# Tuning a minibinder against a Chloroflexota DUF465 domain-containing protein

Target sequence: MPVPAIASDRLVDLHNDLIHYDTVIANQMREYLRGNPINRHKLVIDTELEEALRSFKAETPAEVECRRELLRYKRRIDDVVRELLRVNDDRIVTK

Starting binder, 86 residues: SGRFRAQVLRRAGGNPRRFLRAIESAVLEIKRLFEEGRISGEEAIRDLEDLIQLIREVMPNSEDDSDALLAAFRAKILIDQVRAAQ

Backbone model:
């Protein structure tokens, strides 16, 4: 009965997708620290990844907790994306 | 080196989470002082550059640590905003 192993493989794939998403956003910050502009079209909330995480059928307590942790990780990346988008539109008020 | 460097290190007490919170507080204080006209843009930029360098010194893996990277990024954004305001 390979269902737990298949679910584990799917969960690993989702985690890898999340690492890629994090890497794309982190690279934007690294490029900016190097003096390069932020590539605005890479600053997109990944709604498909969130749906994939939420629809994943967690069958064990370990899988439930792992999915919860991945959703927290995704939310943290999304919060960074929202901040980066806001910073592009913000100005310092000098008075 | 700079005044905010000593303040941050004192507040951090060797704790990495306190260190990044102290960095965040220092960046906000530099912003406030600049907005109030109490430091020049050149002073603000120098102080912020000192904080970015301090992050790299204290956390040598800072480019792989999401919180450290964000703290450095926020300081750099403020540097560029100060430059634009001058």
């Amino acid at each position: 009965m390979p269902v737990p192993a298949i679910a584990s493989d799917r969960l690993v794939d989702l985690h890898n997708d999340l690492i890629h998403y994090d890497t794309v956003i982190a690279n934007q910050m690294r490029e900016y620290l190097r003096g390069n502009p932020i590539n605005r079209h890479k600053l997109v909330i990944d709604t498909e990844l969130e749906e994939a995480l939420r629809s994943f059928k967690a069958e064990t307590p370990a899988e439930v907790e792992c999915r919860r942790e991945l959703l927290r990780y995704k939310r943290r990346i999304d919060d960074v994306v929202r901040e980066l988008l806001r910073v592009n539109d913000d100005r310092i008020v000098t008075k | 080196s700079g005044r905010f460097r000593a303040q941050v290190l004192r507040r951090a007490g060797g704790n990495p989470r306190r260190f990044l919170r102290a960095i965040e507080s220092a960046v906000l204080e530099i912003k406030r002082l600049f907005e109030e006209g109490r430091i020049s843009g050149e002073e603000a930029i120098r102080d912020l550059e000192d904080l970015i360098q301090l992050i790299r010194e204290v956390m040598p893996n800072s480019e792989d640590d999401s919180d450290a990277l964000l703290a450095a990024f926020r300081a750099k954004i403020l540097i560029d905003q100060v430059r634009a305001a001058q």

The site on this DUF465 protein spanned two helical stretches and nearby loops. The target's Met29, Tyr32, Leu33, Ile38, Leu84 and Val87 offered a hydrophobic surface, accompanied by the charged Arg30 and Glu83 and a loop carrying Asp90, Ile92 and Thr94. The binder met it mainly through helix 4, with additional contacts from helix 2 and the loop before helix 4.

Nothing was assayed, so all structures and effects on binding are model predictions. Each candidate was made from the parent sequence, meaning the best design up to that point.

## 1. Phe34 to Leu and Phe73 to Asp

Mutating Phe34 to Leu and Phe73 to Asp gave a large predicted loss. Phe34, in binder helix 2, had rested on the target's Thr94, while Phe73, in helix 4, lay among the target's Met29, Tyr32, Ile38 and Leu84. The candidate could not be placed reliably. Burying a carboxylate in that greasy cluster is a plausible cause, although the two mutations were not separated.

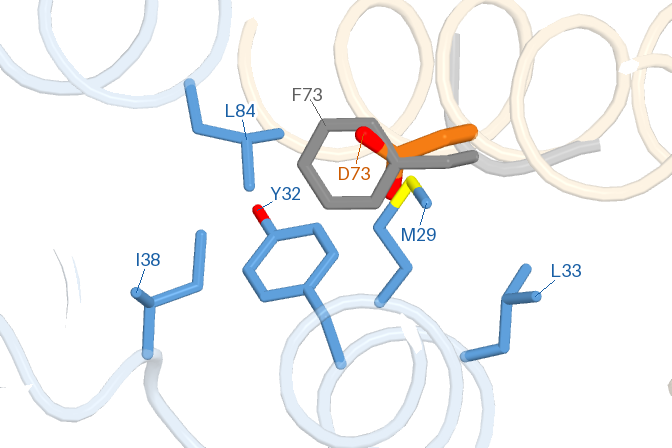
Phe73 (gray) to Asp (orange), with the candidate overlaid on the earlier pose and target Met29, Tyr32, Leu33, Ile38 and Leu84 in blue. These views use one predicted model apiece and draw its polar contacts as dashes; the description keeps to bonds found in a majority of the models.

## 2. Leu69 to Met and Ala85 to Ile

The calculation strongly disfavored Leu69 to Met with Ala85 to Ile, both in helix 4. Leucine had covered the target's Ala26, Met29 and Arg30, whereas methionine missed Ala26. Alanine had grazed target Thr94, and isoleucine found no lasting partner. The binder shifted and its Arg74 lost a salt bridge to target Glu83. Either mutation could have been responsible.

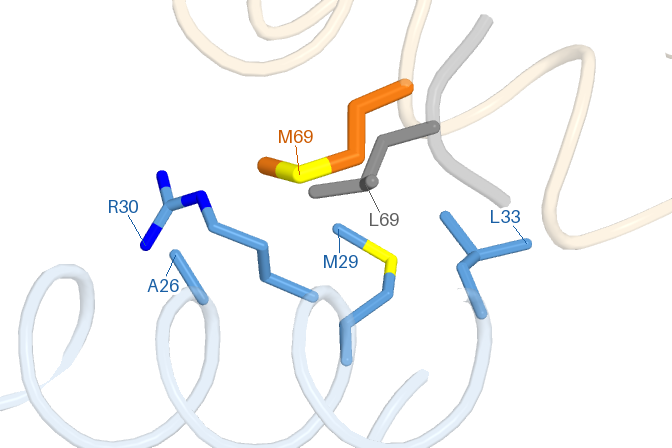
Leu69 to Met beside target Ala26, Met29, Arg30 and Leu33.

## 3. Ile77 to Ala

Ile77 to Ala was predicted to improve binding, and this candidate became the parent sequence. The helix 4 isoleucine had touched the target's Tyr32 and Val87. Alanine kept only Val87, and binder Phe73 lost contact with target Ile38. A smaller side chain may have relieved crowding, but the contacts alone do not explain the gain.

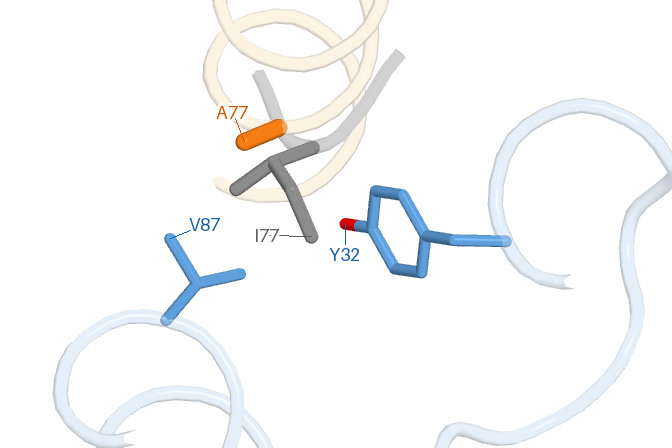
Ile77 to Ala beside target Tyr32 and Val87.

## 4. Glu63 to Asp

Shortening Glu63 to Asp left predicted binding about the same, so the parent sequence stayed. This loop residue kept its backbone hydrogen bond to target Arg30. Its salt bridge moved from target Arg34 to Arg30, against which it also packed. Trading one arginine for another was apparently an even exchange.

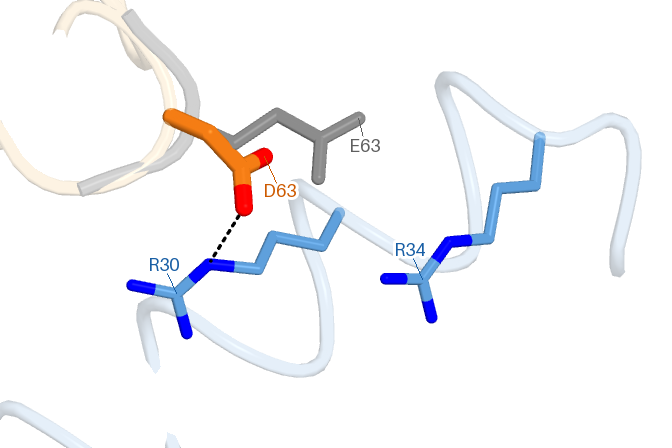
Glu63 to Asp with target Arg30 and Arg34.

## 5. Leu69 to Met and Lys76 to Tyr

Combining Leu69 to Met with Lys76 to Tyr was predicted to destabilize the complex severely. The leucine had lain against the target's Ala26, Met29 and Arg30, and the lysine against its Tyr32 and Leu33. No trustworthy pose emerged for the candidate. Both designs containing Met69 had now fared badly, which cast suspicion on it without isolating it.

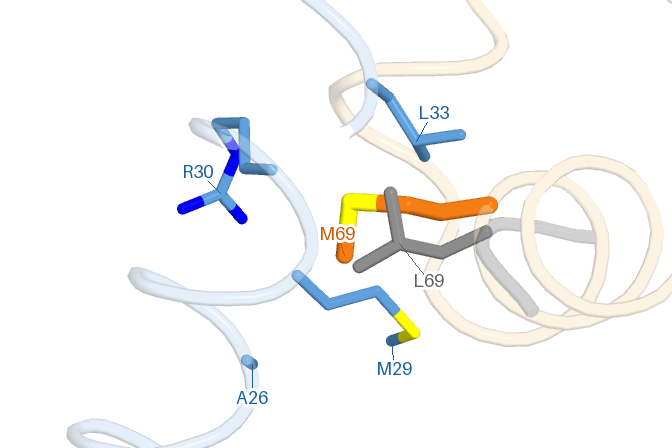
Leu69 to Met near target Ala26, Met29, Arg30 and Leu33.

## 6. Glu63 to Arg and Ala72 to Ser

Glu63 to Arg together with Ala72 to Ser produced a predicted gain, and both were carried forward. Residue 63 kept its backbone hydrogen bond to target Arg30 but gave up the salt bridge to target Arg34. Serine, in helix 4, touched target Leu33 as alanine had.

Elsewhere, the binder's Lys31 paired with target Asp90, its Asp64 paired with target Arg30, and its Phe34 reached target Ile92, while its Ala77 left target Val87. The benefit may have come from those three new peripheral contacts, though neither mutation can be credited alone.

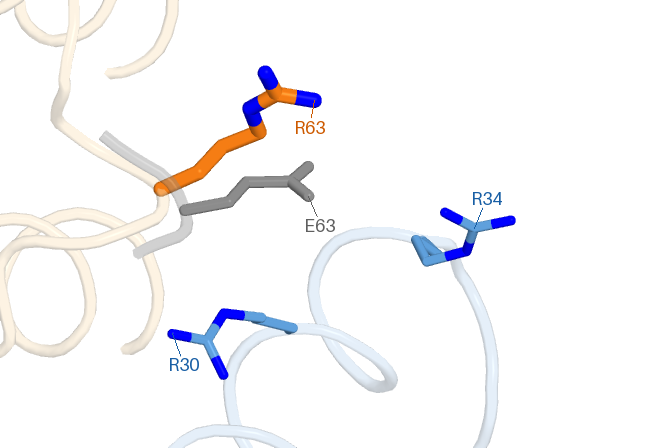
Glu63 to Arg with target Arg30 and Arg34.

## 7. Leu48 to Ala and Arg63 to Asp

With Leu48 to Ala and Arg63 to Asp, the candidate was inferior by the score. Position 48, in helix 3, had no persistent target contact in either form. Asp63 kept the backbone bond to target Arg30 and paired with target Arg34, but the binder moved and lost the three peripheral contacts. Removing the leucine may have loosened the binder's own fold.

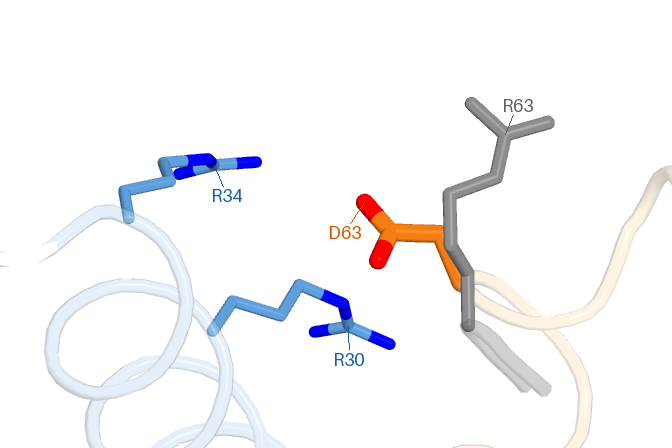
Arg63 to Asp with target Arg30 and Arg34.

## 8. Arg63 to Asp

On its own, Arg63 to Asp was neutral in the calculation and was not adopted. Aspartate retained the backbone bond to target Arg30 and added packing and a salt bridge there, to no net benefit. This pointed to Leu48 to Ala as the liability in the previous candidate, and suggested that position 63 did not need a positive charge.

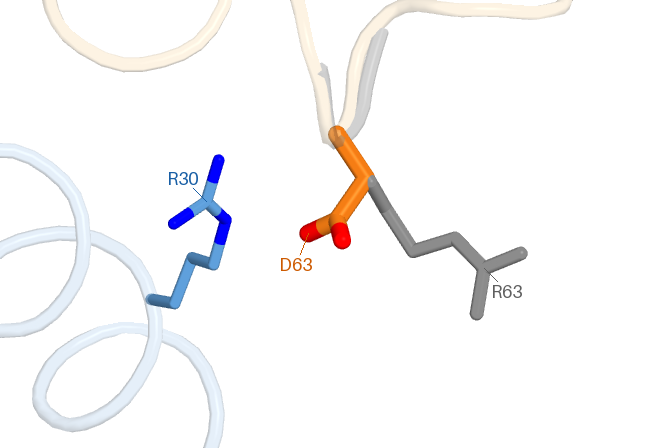
Arg63 to Asp beside target Arg30.

## 9. Ser66 to Thr

Ser66 to Thr, early in helix 4, was predicted to impair binding. Serine had only brushed the target's Met29 and Val80, while threonine formed a hydrogen bond to its Asp22. However, binder Lys31 lost its salt bridge to target Asp90, and binder Gln81 lost a hydrogen bond to the backbone of target Val87. Those distant losses may have outweighed the new bond.

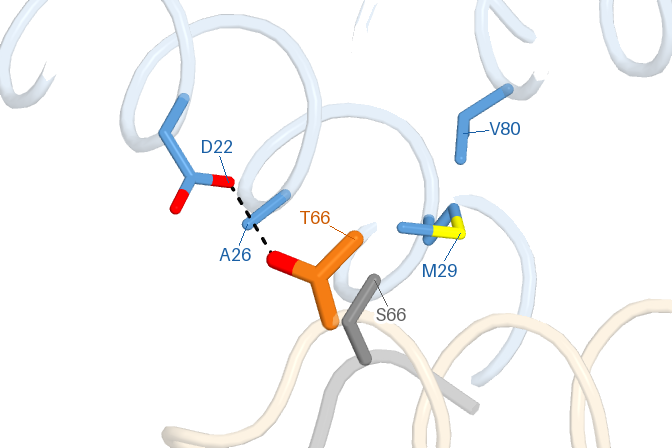
Ser66 to Thr among target Asp22, Ala26, Met29 and Val80.

## 10. Leu70 to Phe

Enlarging Leu70 to Phe brought a large predicted loss. This helix 4 leucine had sat against the target's Met29 and Glu83. The ring kept both and reached target Val80, yet the pose changed and binder Lys31, Phe34 and Asp64 lost their peripheral contacts. The extra bulk probably prevented the helix from seating as before.

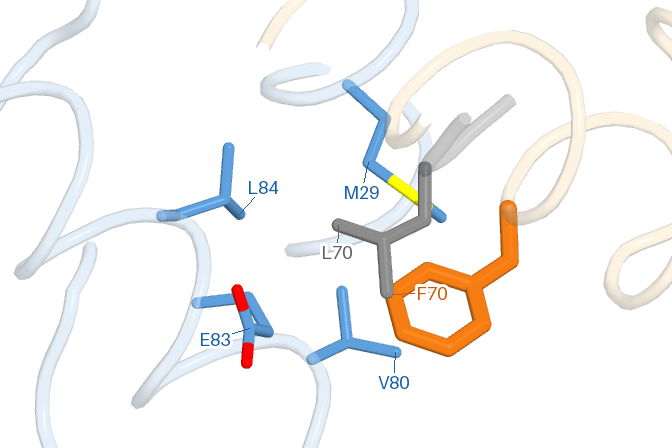
Leu70 to Phe among target Met29, Val80, Glu83 and Leu84.

## 11. Arg63 to Asp and Ser66 to Thr

Pairing Arg63 to Asp with Ser66 to Thr scored about level with the parent sequence, which was retained. Asp63 again formed a salt bridge with target Arg30, while Thr66 only skimmed the target's Asp22, Met29 and Val80. The cost of threonine therefore seemed to depend on the neighboring loop.

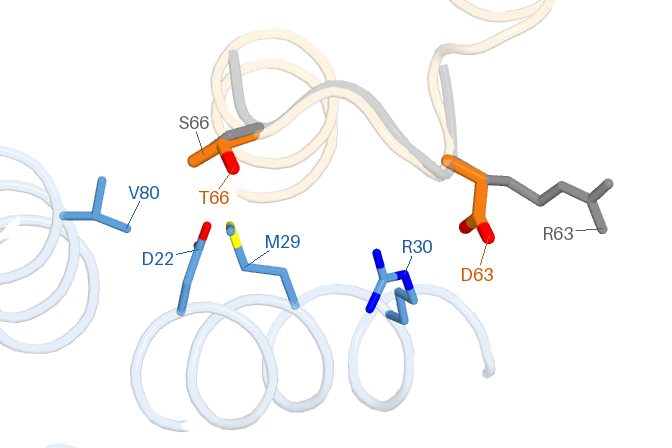
Arg63 to Asp and Ser66 to Thr with target Asp22, Met29, Arg30 and Val80.

## 12. Leu70 to Tyr

Leu70 to Tyr was heavily disfavored by the calculation. Tyrosine exchanged leucine's contacts with target Met29 and Glu83 for one with target Val80. As with phenylalanine, the binder shifted and shed the three peripheral contacts. Two aromatic residues behaving alike implicated ring size more than the hydroxyl.

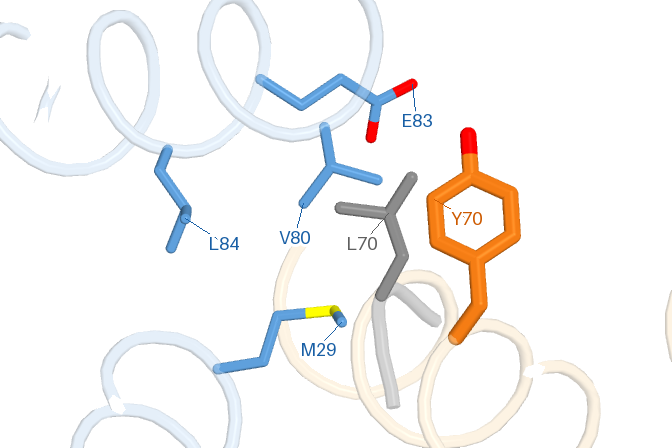
Leu70 to Tyr among target Met29, Val80, Glu83 and Leu84.

## 13. Asp64 to Glu

Lengthening Asp64 to Glu made no appreciable difference to predicted binding, and aspartate stayed. Both loop residues formed a salt bridge with target Arg30. The loop and the flexible arginine could presumably absorb one extra methylene.

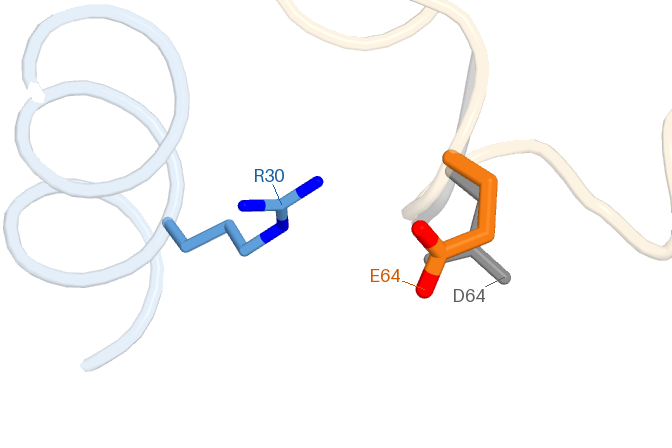
Asp64 to Glu beside target Arg30.

## 14. Leu69 to Ile

Changing Leu69 to Ile was predicted to destabilize the complex. Isoleucine held the target's Met29 and Arg30 but, like methionine earlier, missed Ala26. The salt bridges from binder Lys31 and Asp64 also disappeared. Since leucine and isoleucine are equal in size, shape probably mattered at this spot on helix 4.

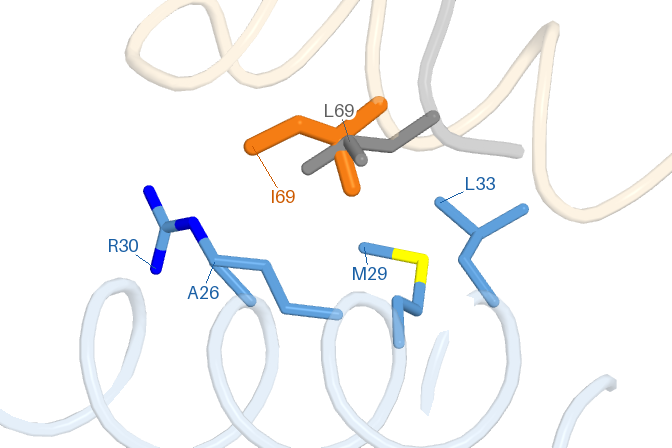
Leu69 to Ile beside target Ala26, Met29, Arg30 and Leu33.

## 15. Phe34 to Trp

Phe34 to Trp, in helix 2, was inferior by the score. Phenylalanine had leaned on Ile92 and Thr94 in the target's loop, whereas tryptophan made no consistent target contact. Binder Lys31 and Asp64 lost their salt bridges too. The larger indole apparently could not fit where the phenyl ring had.

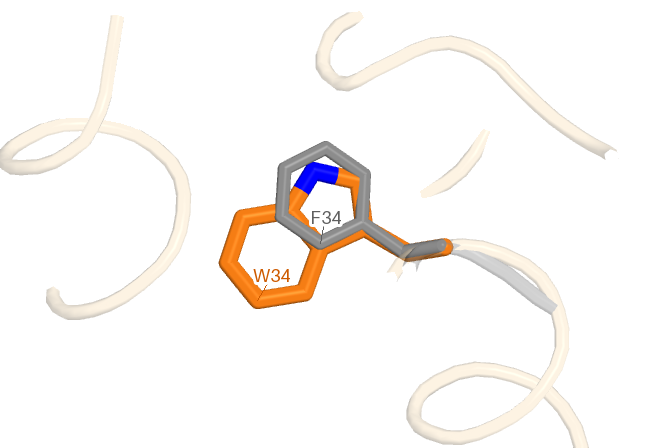
Phe34 to Trp, with the old binder overlaid on the new pose and no target residue near enough to draw.

## 16. Lys76 to Val

Replacing Lys76 with Val led to a predicted loss. Both side chains touched the target's Tyr32 and Leu33, so the local contacts offer little explanation, but the three peripheral contacts vanished. Lysine's long aliphatic stem may have covered this surface better, and beta-branched valine is generally less comfortable in a helix.

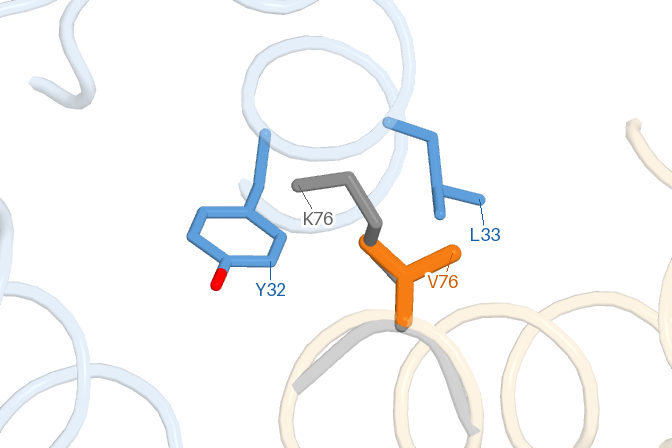
Lys76 to Val near target Tyr32 and Leu33, with the old binder overlaid on the new pose.

## 17. Lys76 to Asn

Lys76 to Asn was predicted to impair binding greatly. Asparagine still touched target Leu33, but a backbone hydrogen bond replaced the packing against target Tyr32. The binder moved, lost the three peripheral contacts and brought its Arg63 near the like-charged target Arg34. A short polar side chain was probably a poor substitute for lysine's methylenes.

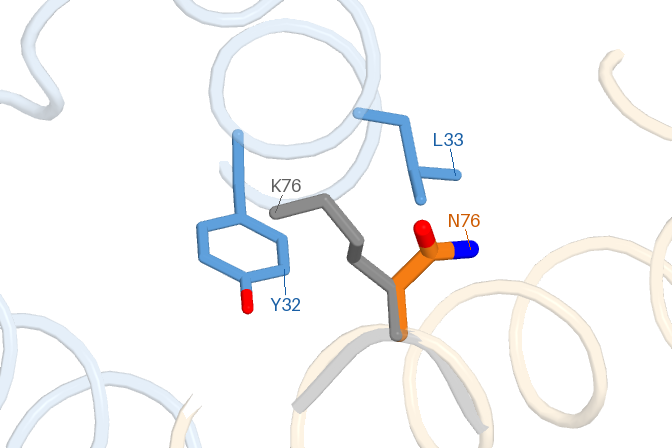
Lys76 to Asn near target Tyr32 and Leu33, with the old binder overlaid on the new pose.

## The best design and what the target wants

Candidate 6 was the best overall, carrying Glu63 to Arg, Ala72 to Ser and Ile77 to Ala. It was superior to the starting binder by the score, and its interface was predicted with confidence.

Final sequence: SGRFRAQVLRRAGGNPRRFLRAIESAVLEIKRLFEEGRISGEEAIRDLEDLIQLIREVMPNSRDDSDALLASFRAKALIDQVRAAQ

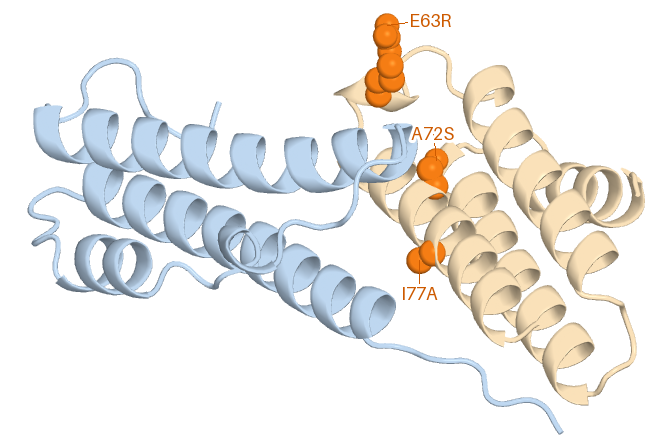
The final complex, with the target pale blue, the binder pale orange and the side chains changed from the start as orange spheres.

The predictions favored a binder helix fitted closely to the target's hydrophobic surface. On the binder, that meant leucine at 69 to reach target Ala26, leucine rather than a ring at 70, and a long side chain such as lysine at 76 across target Tyr32 and Leu33. Binder Phe73 occupied the central hydrophobic cluster, though it was never mutated alone, and alanine was preferred to isoleucine at 77.

Around that core, the favored model paired binder Lys31, Asp64 and Arg74 with target Asp90, Arg30 and Glu83, respectively, and laid binder Phe34 on target Ile92 and Thr94. Either acidic residue served at binder position 64, while position 63 kept its backbone hydrogen bond with either charge.

The calculations argued against extra bulk at binder positions 34 and 70, shorter residues at 76 and, less directly, a charge at 73 or trimming Leu48. They favored preserving the whole interface, since a new local contact often came with losses at its edges.